# Reading an antibody interface on a MerR-like protein

An arginine projects from one helix of the MerR-like DNA binding protein from Pedobacter, its long charged side chain surrounded by methionines, leucines and aromatic rings. An antibody Fv is modelled against this surface. All structures and binding outcomes here are predicted by computation, and none is measured in a laboratory.

Target sequence: MENELITIRDYCVNYAIDPSFIQALEESGLIVLTIIDGNKFLHFEQLMEMDRYVHFHYDLEINIEGIDAIMNLLQKVKHMQHEIEHLKTHIHIHEGH

Starting Fv: VH: EVQLVESGAEVKKPGSSVKVSCKASGYIFLLYDIHWVRQAPGQGLEWMGGIATLFGKAYYAQKFQGRVTITADESTSTAYMELSSLRSEDTAVYYCARTDFIESDYFDVWGQGTTVTVSS VL: QSALTQPASVSGSLGQSVTISCTGTSSGGRLEYYFSWYQQHPGKAPNLMIYETTRASGVSNRFSGSKSGNTASLTISGLQAEDEADYYCSSEGGRGRFVFGGGTKLTVL

Structure prediction before any mutation:
């Protein structure tokens, strides 16, 4: 048994998650599951990502389409934030000299 | 500098409510969740709930569901926690702390704590 | 009851190393991927020391975090008097919920 894998069944039971939600995430391309002998698994490196989708859906009441839009939009916002901080560092250095 | 600054100490009677504020500065408020963690005297840390400030949606530990209300005001970059039907067991220091909305797996900045004393 | 188990206390001498453990149950806390360590001095707010295996900004390299199975470990080398504090592990308990261990009081002898 791979120490790096958890079954979708165990994940859903342990965290009271509807398996149909996981299927919808997979069908939307938001997550890619590992399939071994007909069983679906999460790689342990995917757990943070999966937990975020579960939180968005169950706690924040966001549907799959909303999750997809939010992930794309926030990635862009974070990129712009990084770019702004980078430009501020350049301006500060020039003004300080 | 990133800071969370909480409101001052409170002394309350059993059955009343308390509302603690947490004012954020030095970062983009909407990119972080604000959480509330309490610590009774001589006890450990206990997570109460949080709020996704981007959406104004709060979520709670089951123990506190129905007694705690967490809100945020984007215009003042301030989060609030209101605890109702106070009991002596609610005497504690109440901390606010933030998590990255995308990461959300650790509390990187904490408020200084607000002491709430419930005395009969 | 806490889903993360820590020893109530540990002790070590100046200059030595100590390790504080944090063990999760099969439900309630997942330490395989998500853990963080907080230091708290008396009367002060907790302070982030380690997230996963990464030291938070400004944290001495004397602090390190590791994990084996469902047990996370905080190791403090070269113990100094100011390391005497309470230490808490934390993990996400699923569905955006957070849990803390019961805390470990470190005494520096």
């Amino acid at each position: 048994m791979e120490n790096e894998l958890i079954t979708i069944r165990d994940y859903c039971v342990n965290y009271a998650i509807d398996p149909s939600f996981i299927q919808a995430l997979e069908e939307s391309g938001l997550i890619v599951l590992t399939i071994i002998d007909g069983n679906k698994f999460l790689h342990f490196e995917q757990l943070m990502e999966m937990d975020r989708y579960v939180h968005f859906h169950y706690d924040l009441e966001i549907n799959i389409e909303g999750i997809d839009a939010i992930m794309n939009l926030l990635q862009k916002v974070k990129h712009m934030q990084h770019e702004i901080e980078h430009l501020k560092t350049h301006i500060h250095i020039h003004e300080g000299h | 500098e990133v800071q969370l600054v909480e409101s001052g100490a409170e002394v309350k009677k059993p059955g009343s409510s308390v509302k603690v504020s947490c004012k954020a500065s030095g970062y983009i408020f909407l990119l972080y969740d604000i959480h509330w963690v309490r610590q009774a005297p001589g006890q450990g840390l206990e997570w109460m709930g949080g709020i996704a400030t981007l959406f104004g949606k709060a979520y709670y530990a089951q123990k506190f569901q129905g007694r705690v209300t967490i809100t945020a005001d984007e215009s003042t970059s301030t989060a609030y926690m209101e605890l109702s039907s106070l009991r002596s067991e609610d005497t504690a220091v109440y901390y606010c702390a933030r998590t990255d909305f995308i990461e959300s797996d650790y509390f990187d900045v904490w408020g200084q704590g607000t002491t709430v004393t419930v005395s009969s | 009851q806490s889903a993360l188990t820590q020893p109530a206390s540990v002790s070590g001498s100046l200059g030595q190393s100590v390790t504080i453990s944090c063990t999760g149950t099969s439900s309630g806390g997942r330490l395989e991927y998500y853990f963080s360590w907080y230091q708290q001095h008396p009367g002060k707010a907790p302070n982030l020391m380690i997230y996963e295996t990464t030291r938070a900004s400004g944290v001495s390299n004397r602090f390190s975090g590791s994990k084996s199975g469902n047990t996370a470990s905080l190791t403090i080398s070269g113990l100094q008097a100011e390391d005497e504090a309470d230490y808490y592990c934390s993990s996400e308990g699923g569905r955006g919920r957070f849990v803390f261990g019961g805390g470990t009081k470190l005494t520096v002898l």

Heavy and light chain residues carry the prefixes H: and L:, and target residues carry none. Numbering runs sequentially along each chain, without an antibody scheme.

At the start, the backbone of H:I102 hydrogen bonds to that arginine, R52, while H:F101 rests against F56, L60 and L74. Salt bridges join H:K57 to E61, H:D100 to K78, L:R30 to D51 and L:R97 to D59.

## The helix carrying M48 and R52

Variant 1, I to L at position H:102 in CDR-H3, is predicted to be tolerated, with no clear gain. Leucine keeps the backbone bond to R52 and the contacts with M71 and L74, but trades packing against R52 for Q75 and K78. H:K57 also loses its packing against E61. Either aliphatic shape seems to fit, and the start remains the best design so far.

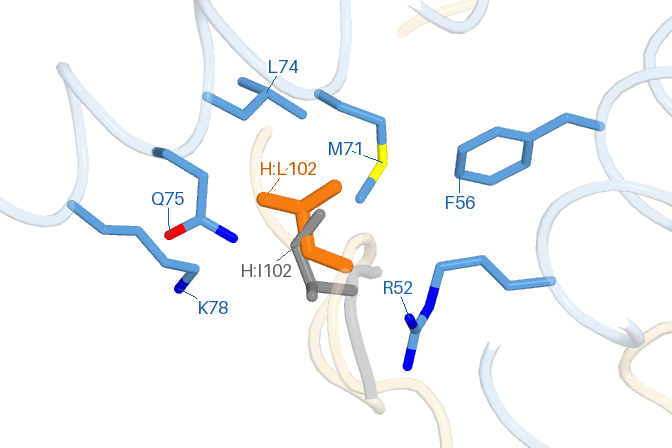
I to L at position H:102 among R52, F56, M71, L74, Q75 and K78, with the old side chain gray, the new one orange and target residues blue. Each close-up shows one of several predicted models, with close polar atoms joined by dashes; some don't hold up in repeat predictions, and the text doesn't count them.

Variant 2, Y to F at position L:34 in CDR-L1, leaves predicted binding about the same. Removing the hydroxyl removes a hydrogen bond to the M48 backbone, and the L47 contact goes too, while the ring stays against M48. That bond may be worth little because water competes for it. Tyrosine stays.

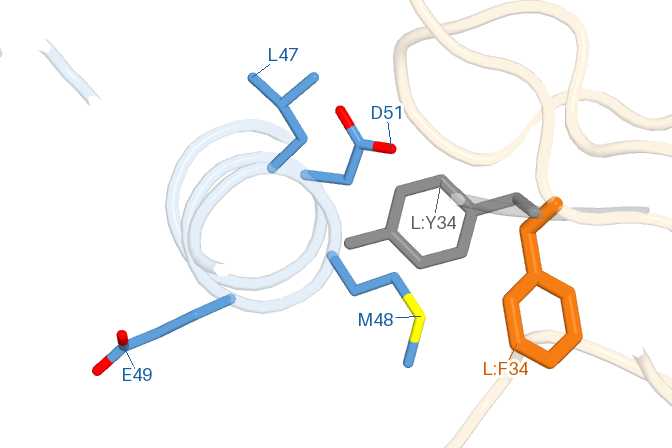
Y to F at position L:34, beside L47, M48, E49 and D51.

## CDR-H2 and the surrounding loops

Variant 3, L to Y at position H:54, is predicted to bind worse. Leucine only grazes L74, and tyrosine finds no lasting partner on the target. So small a contact change hardly explains the result, and leucine is retained.

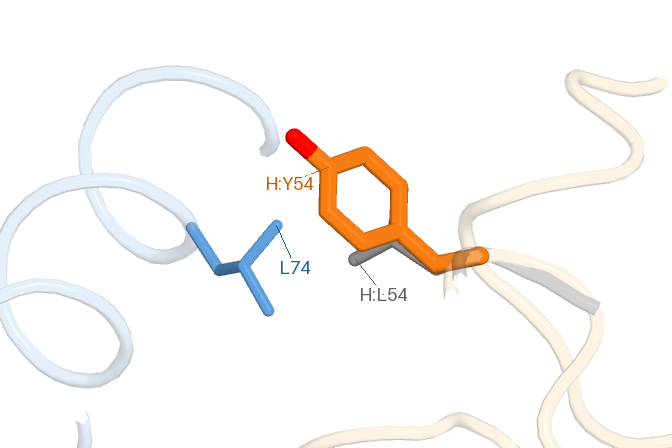
L to Y at position H:54, near L74.

Variant 4 combines F to W at position H:55 with R to M at position L:30, and is predicted to be severely damaging. Beforehand, H:F55 lies against I62 and I70, while L:R30 pairs with D51 and both touches and hydrogen bonds to Y15. The variant cannot be placed reliably, so its contacts are unknown. Tryptophan may be too bulky, and methionine cannot form a salt bridge, but the effects are inseparable. Both are dropped.

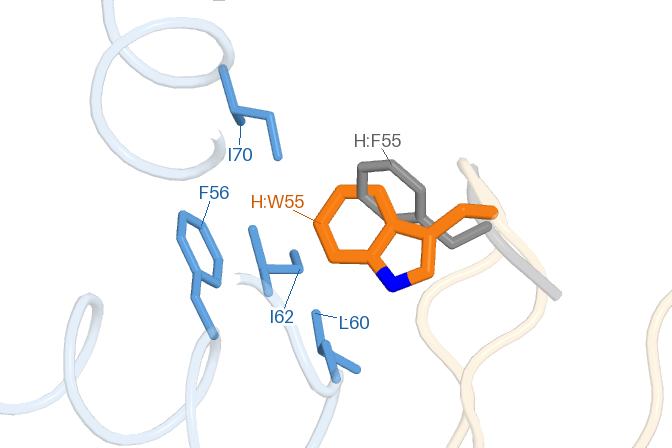
F to W at position H:55 near F56, L60, I62 and I70, with the variant laid onto the earlier design's pose.

Variant 5 pairs L to F at position H:30 with S to M at position H:104, and is predicted to bind better. Neither original residue holds a steady contact. In CDR-H1, the new phenylalanine reaches V77, while the CDR-H3 methionine has no regular partner in this pose. Covering the valine plausibly helps, although neither replacement is tested alone. Both enter the best design so far.

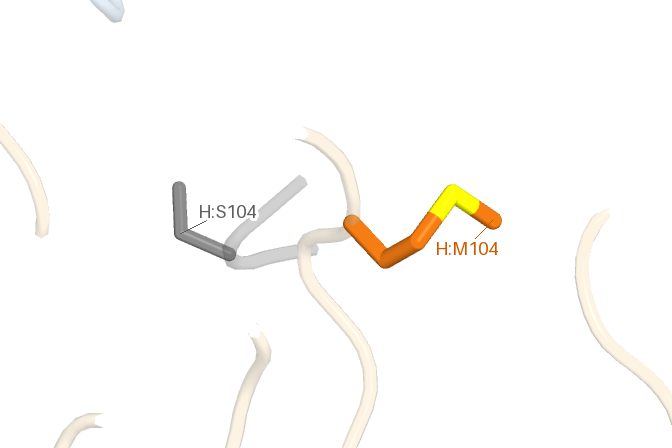
S to M at position H:104, with the old binder laid onto the new pose and no target residue close enough to draw.

Variant 6, K to E at position H:57, is far less likely to bind, by the model. Both side chains lean on L60, but lysine forms a salt bridge with E61, whereas glutamate brings a second negative charge beside it. A contact between L:E32 and F44 also disappears. Turning attraction into repulsion is the likely cause, and lysine stays.

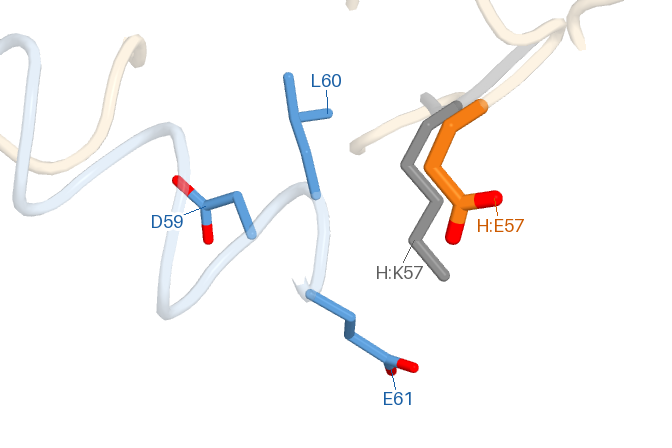
K to E at position H:57, beside D59, L60 and E61.

## CDR-L3 and CDR-H3

Variant 7 carries G to V at position L:93 and G to L at position L:96, and is predicted to be damaging. Position L:93 makes no steady contact either way. Leucine settles against H55, which glycine only brushes, and L:Y34 gains a hydrogen bond to the M48 backbone. These added contacts do not explain the decline; the loop may need the backbone freedom of one or both glycines. Neither replacement is kept.

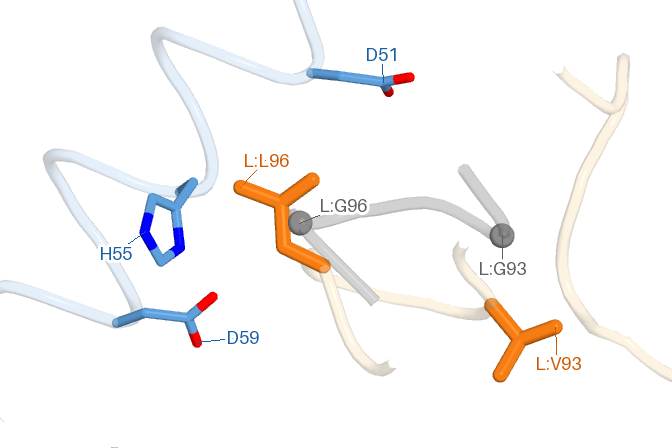
G to L at position L:96 and G to V at position L:93, with D51, H55 and D59.

Variant 8, I to F at position H:102, is predicted to bind worse. The ring keeps the R52 and M71 interactions but loses L74. Elsewhere, H:F55 gains L60 and L:E32 leaves F44. Since leucine is tolerated here, a larger, flat side chain probably fits less well than an aliphatic one. Isoleucine remains.

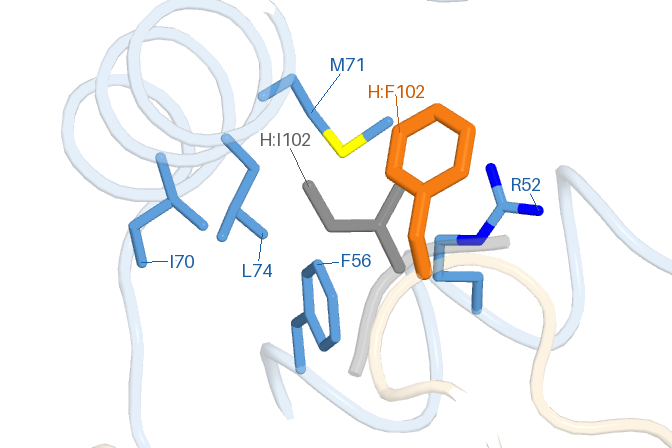
I to F at position H:102, among R52, F56, I70, M71 and L74.

Variant 9, with D to Y at position H:105 and G to S at position L:93, is predicted to be tolerated but no better. Tyrosine touches M48 as aspartate does, serine makes a glancing new approach to Y15, and L:E32 loses F44. Little extra target surface appears to be engaged, and the pair is not carried forward.

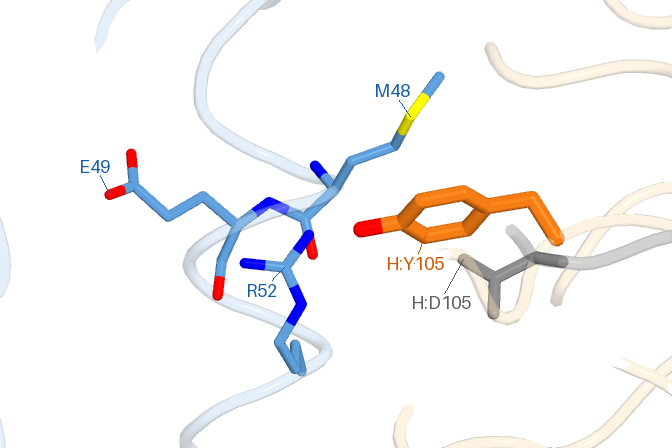
D to Y at position H:105, near M48, E49 and R52.

Variant 10 joins E to W at position H:103 with G to L at position L:93, and the model finds it less likely to bind. Glutamate only skims R52 and K78, while tryptophan lies against M71. Position L:93 still has no steady partner. R52 gains a salt bridge with L:E92 but loses its bond to the H:I102 backbone. This rearrangement may be costly, as may crowding in CDR-L3. Both replacements are discarded.

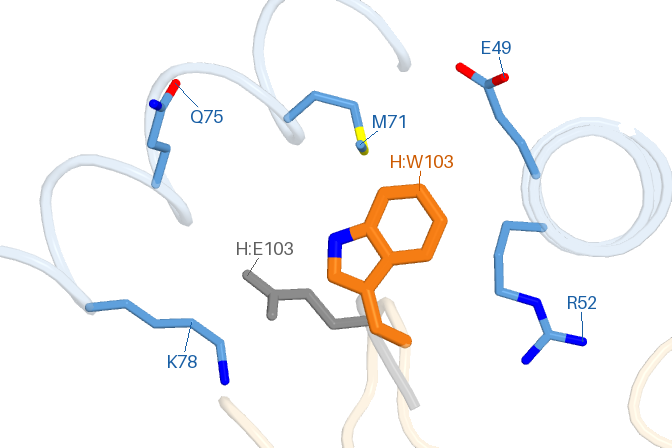
E to W at position H:103, with E49, R52, M71, Q75 and K78.

Variant 11, Y to V at position H:59 in CDR-H2 plus I to F at position H:102, is predicted to be damaging. Valine touches D59 where tyrosine touches H55. Phenylalanine keeps the backbone bond, M71 and L74, and exchanges packing against R52 for F56 and I70. Meanwhile L:L31 gains Y15, L:R95 loses V54 and L:E32 loses F44. With L74 retained, its loss cannot explain both H:F102 results. Ring shape may matter, and valine may add its own cost. Neither is adopted.

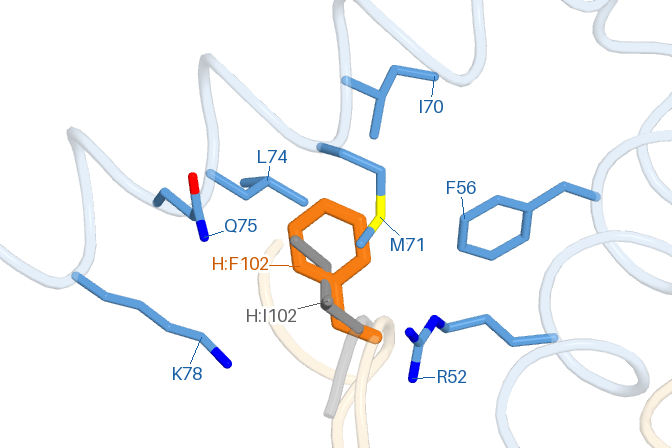
I to F at position H:102, surrounded by R52, F56, I70, M71, L74, Q75 and K78.

## The light chain near F44 and Y15

Variant 12, L to M at position L:31, is predicted to bind about equally well. The side chain moves from I6 to F44, while L:E32 loses F44 and L:R30 loses its salt bridge to D51. The new hydrophobic contact may offset these losses, or they may matter little. Leucine stays.

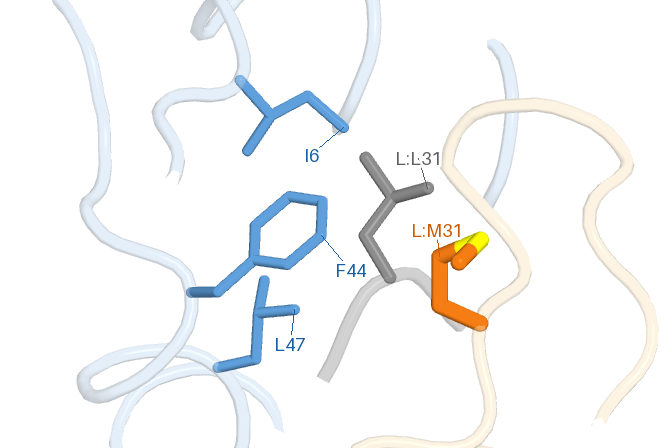
L to M at position L:31, with I6, F44 and L47.

Variant 13 combines I to L at position H:102 with L to F at position L:31, and is predicted to be neutral. H:L102 keeps the backbone bond, M71 and L74, and lies against F56 and Q75 instead of R52. Position L:31 again shifts from I6 to F44. Both sites seem to allow some hydrophobic exchange, and the best design so far is unchanged.

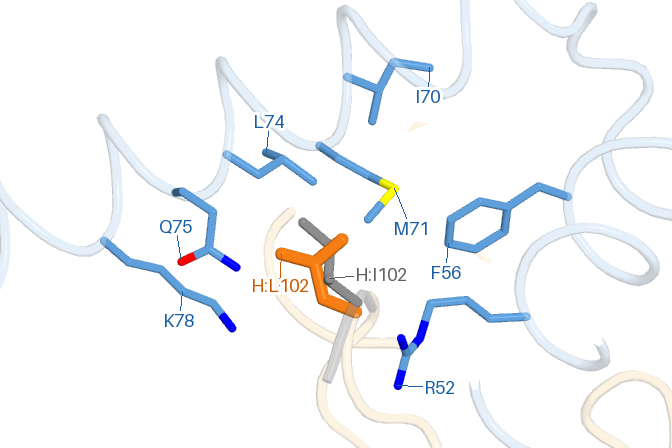
I to L at position H:102, among R52, F56, I70, M71, L74, Q75 and K78.

Variant 14, G to F at position L:94, is predicted to be advantageous. Where glycine offers no steady contact, the ring meets Y15, D51 and V54, probably burying surface that was left uncovered. The gain belongs to this single replacement and comes despite L:E32 losing F44. This becomes the best design so far.

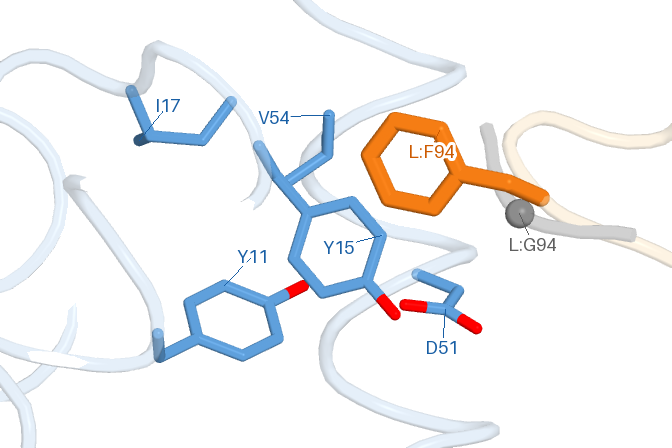
G to F at position L:94, with Y11, Y15, I17, D51 and V54.

## The surfaces at L60 and M48

Variant 15, F to L at position H:55 together with E to V at position L:92, is predicted to bind better. Leucine keeps I62 and trades I70 for L60, while H:F101 picks up I70. Valine touches M48 as glutamate does, and H:E103 gains a salt bridge to R52. The smaller leucine may give H:F101 room, and an uncharged valine may suit the methionine, but their shares are unresolved. Both are kept.

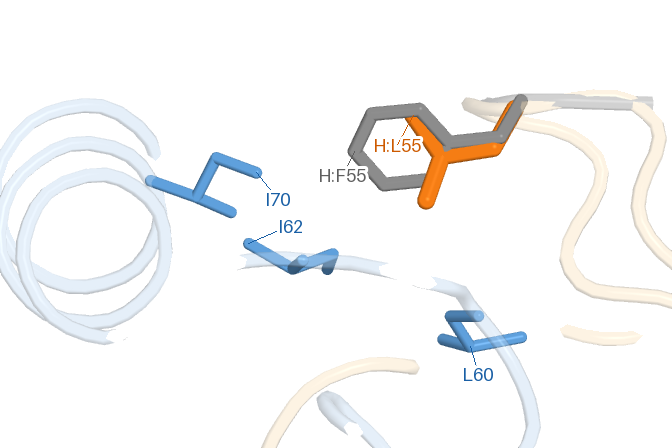
F to L at position H:55, beside L60, I62 and I70.

## The whole interface

Variant 15 is the overall best, carrying H:F30, H:L55, H:M104, L:V92 and L:F94. It is predicted to bind far better than the start, with a confidently modelled interface. In this complex H:F30 touches L74, H:M104 reaches R52 and H55, and the backbone bond to R52 comes from H:E103.

Final Fv: VH: EVQLVESGAEVKKPGSSVKVSCKASGYIFFLYDIHWVRQAPGQGLEWMGGIATLLGKAYYAQKFQGRVTITADESTSTAYMELSSLRSEDTAVYYCARTDFIEMDYFDVWGQGTTVTVSS VL: QSALTQPASVSGSLGQSVTISCTGTSSGGRLEYYFSWYQQHPGKAPNLMIYETTRASGVSNRFSGSKSGNTASLTISGLQAEDEADYYCSSVGFRGRFVFGGGTKLTVL

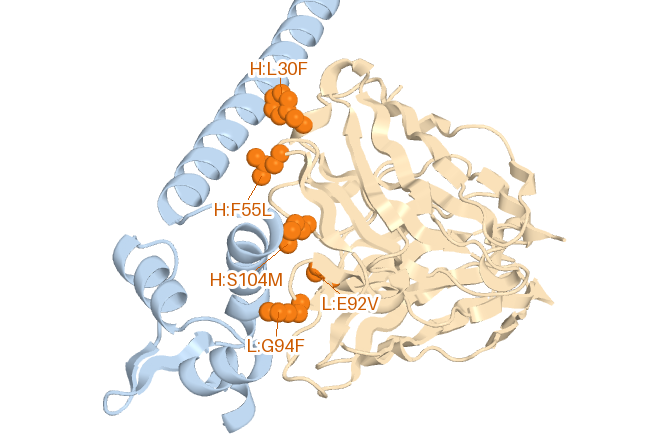
The final complex, with the target pale blue, the binder pale orange and side chains that differ from the start as orange spheres.

The predictions favor a hydrophobic center over F56, L60, I70, M71 and L74, supplied by aromatic H:F101 and isoleucine or leucine at H:102. They also favor a ring at L:94 against Y15 and V54. H:F30 with H:M104, and H:L55 with L:V92, are supported only as pairs.

Around this center, the preferred design matches charges: H:K57 faces E61, light chain arginines face D51 and D59, and H:D100 and H:E103 face K78 and R52. Of these, the evidence is strongest for a positive side chain at H:57.

The predictions argue against glutamate at H:57, tyrosine at H:54 and phenylalanine at H:102. Tryptophan at H:55 or H:103, methionine at L:30, valine at H:59 and branched side chains at L:93 or L:96 appear only in unfavorable combinations, so they call for caution. Added bulk is favored selectively, where the target seems to offer both room and a nonpolar surface to cover.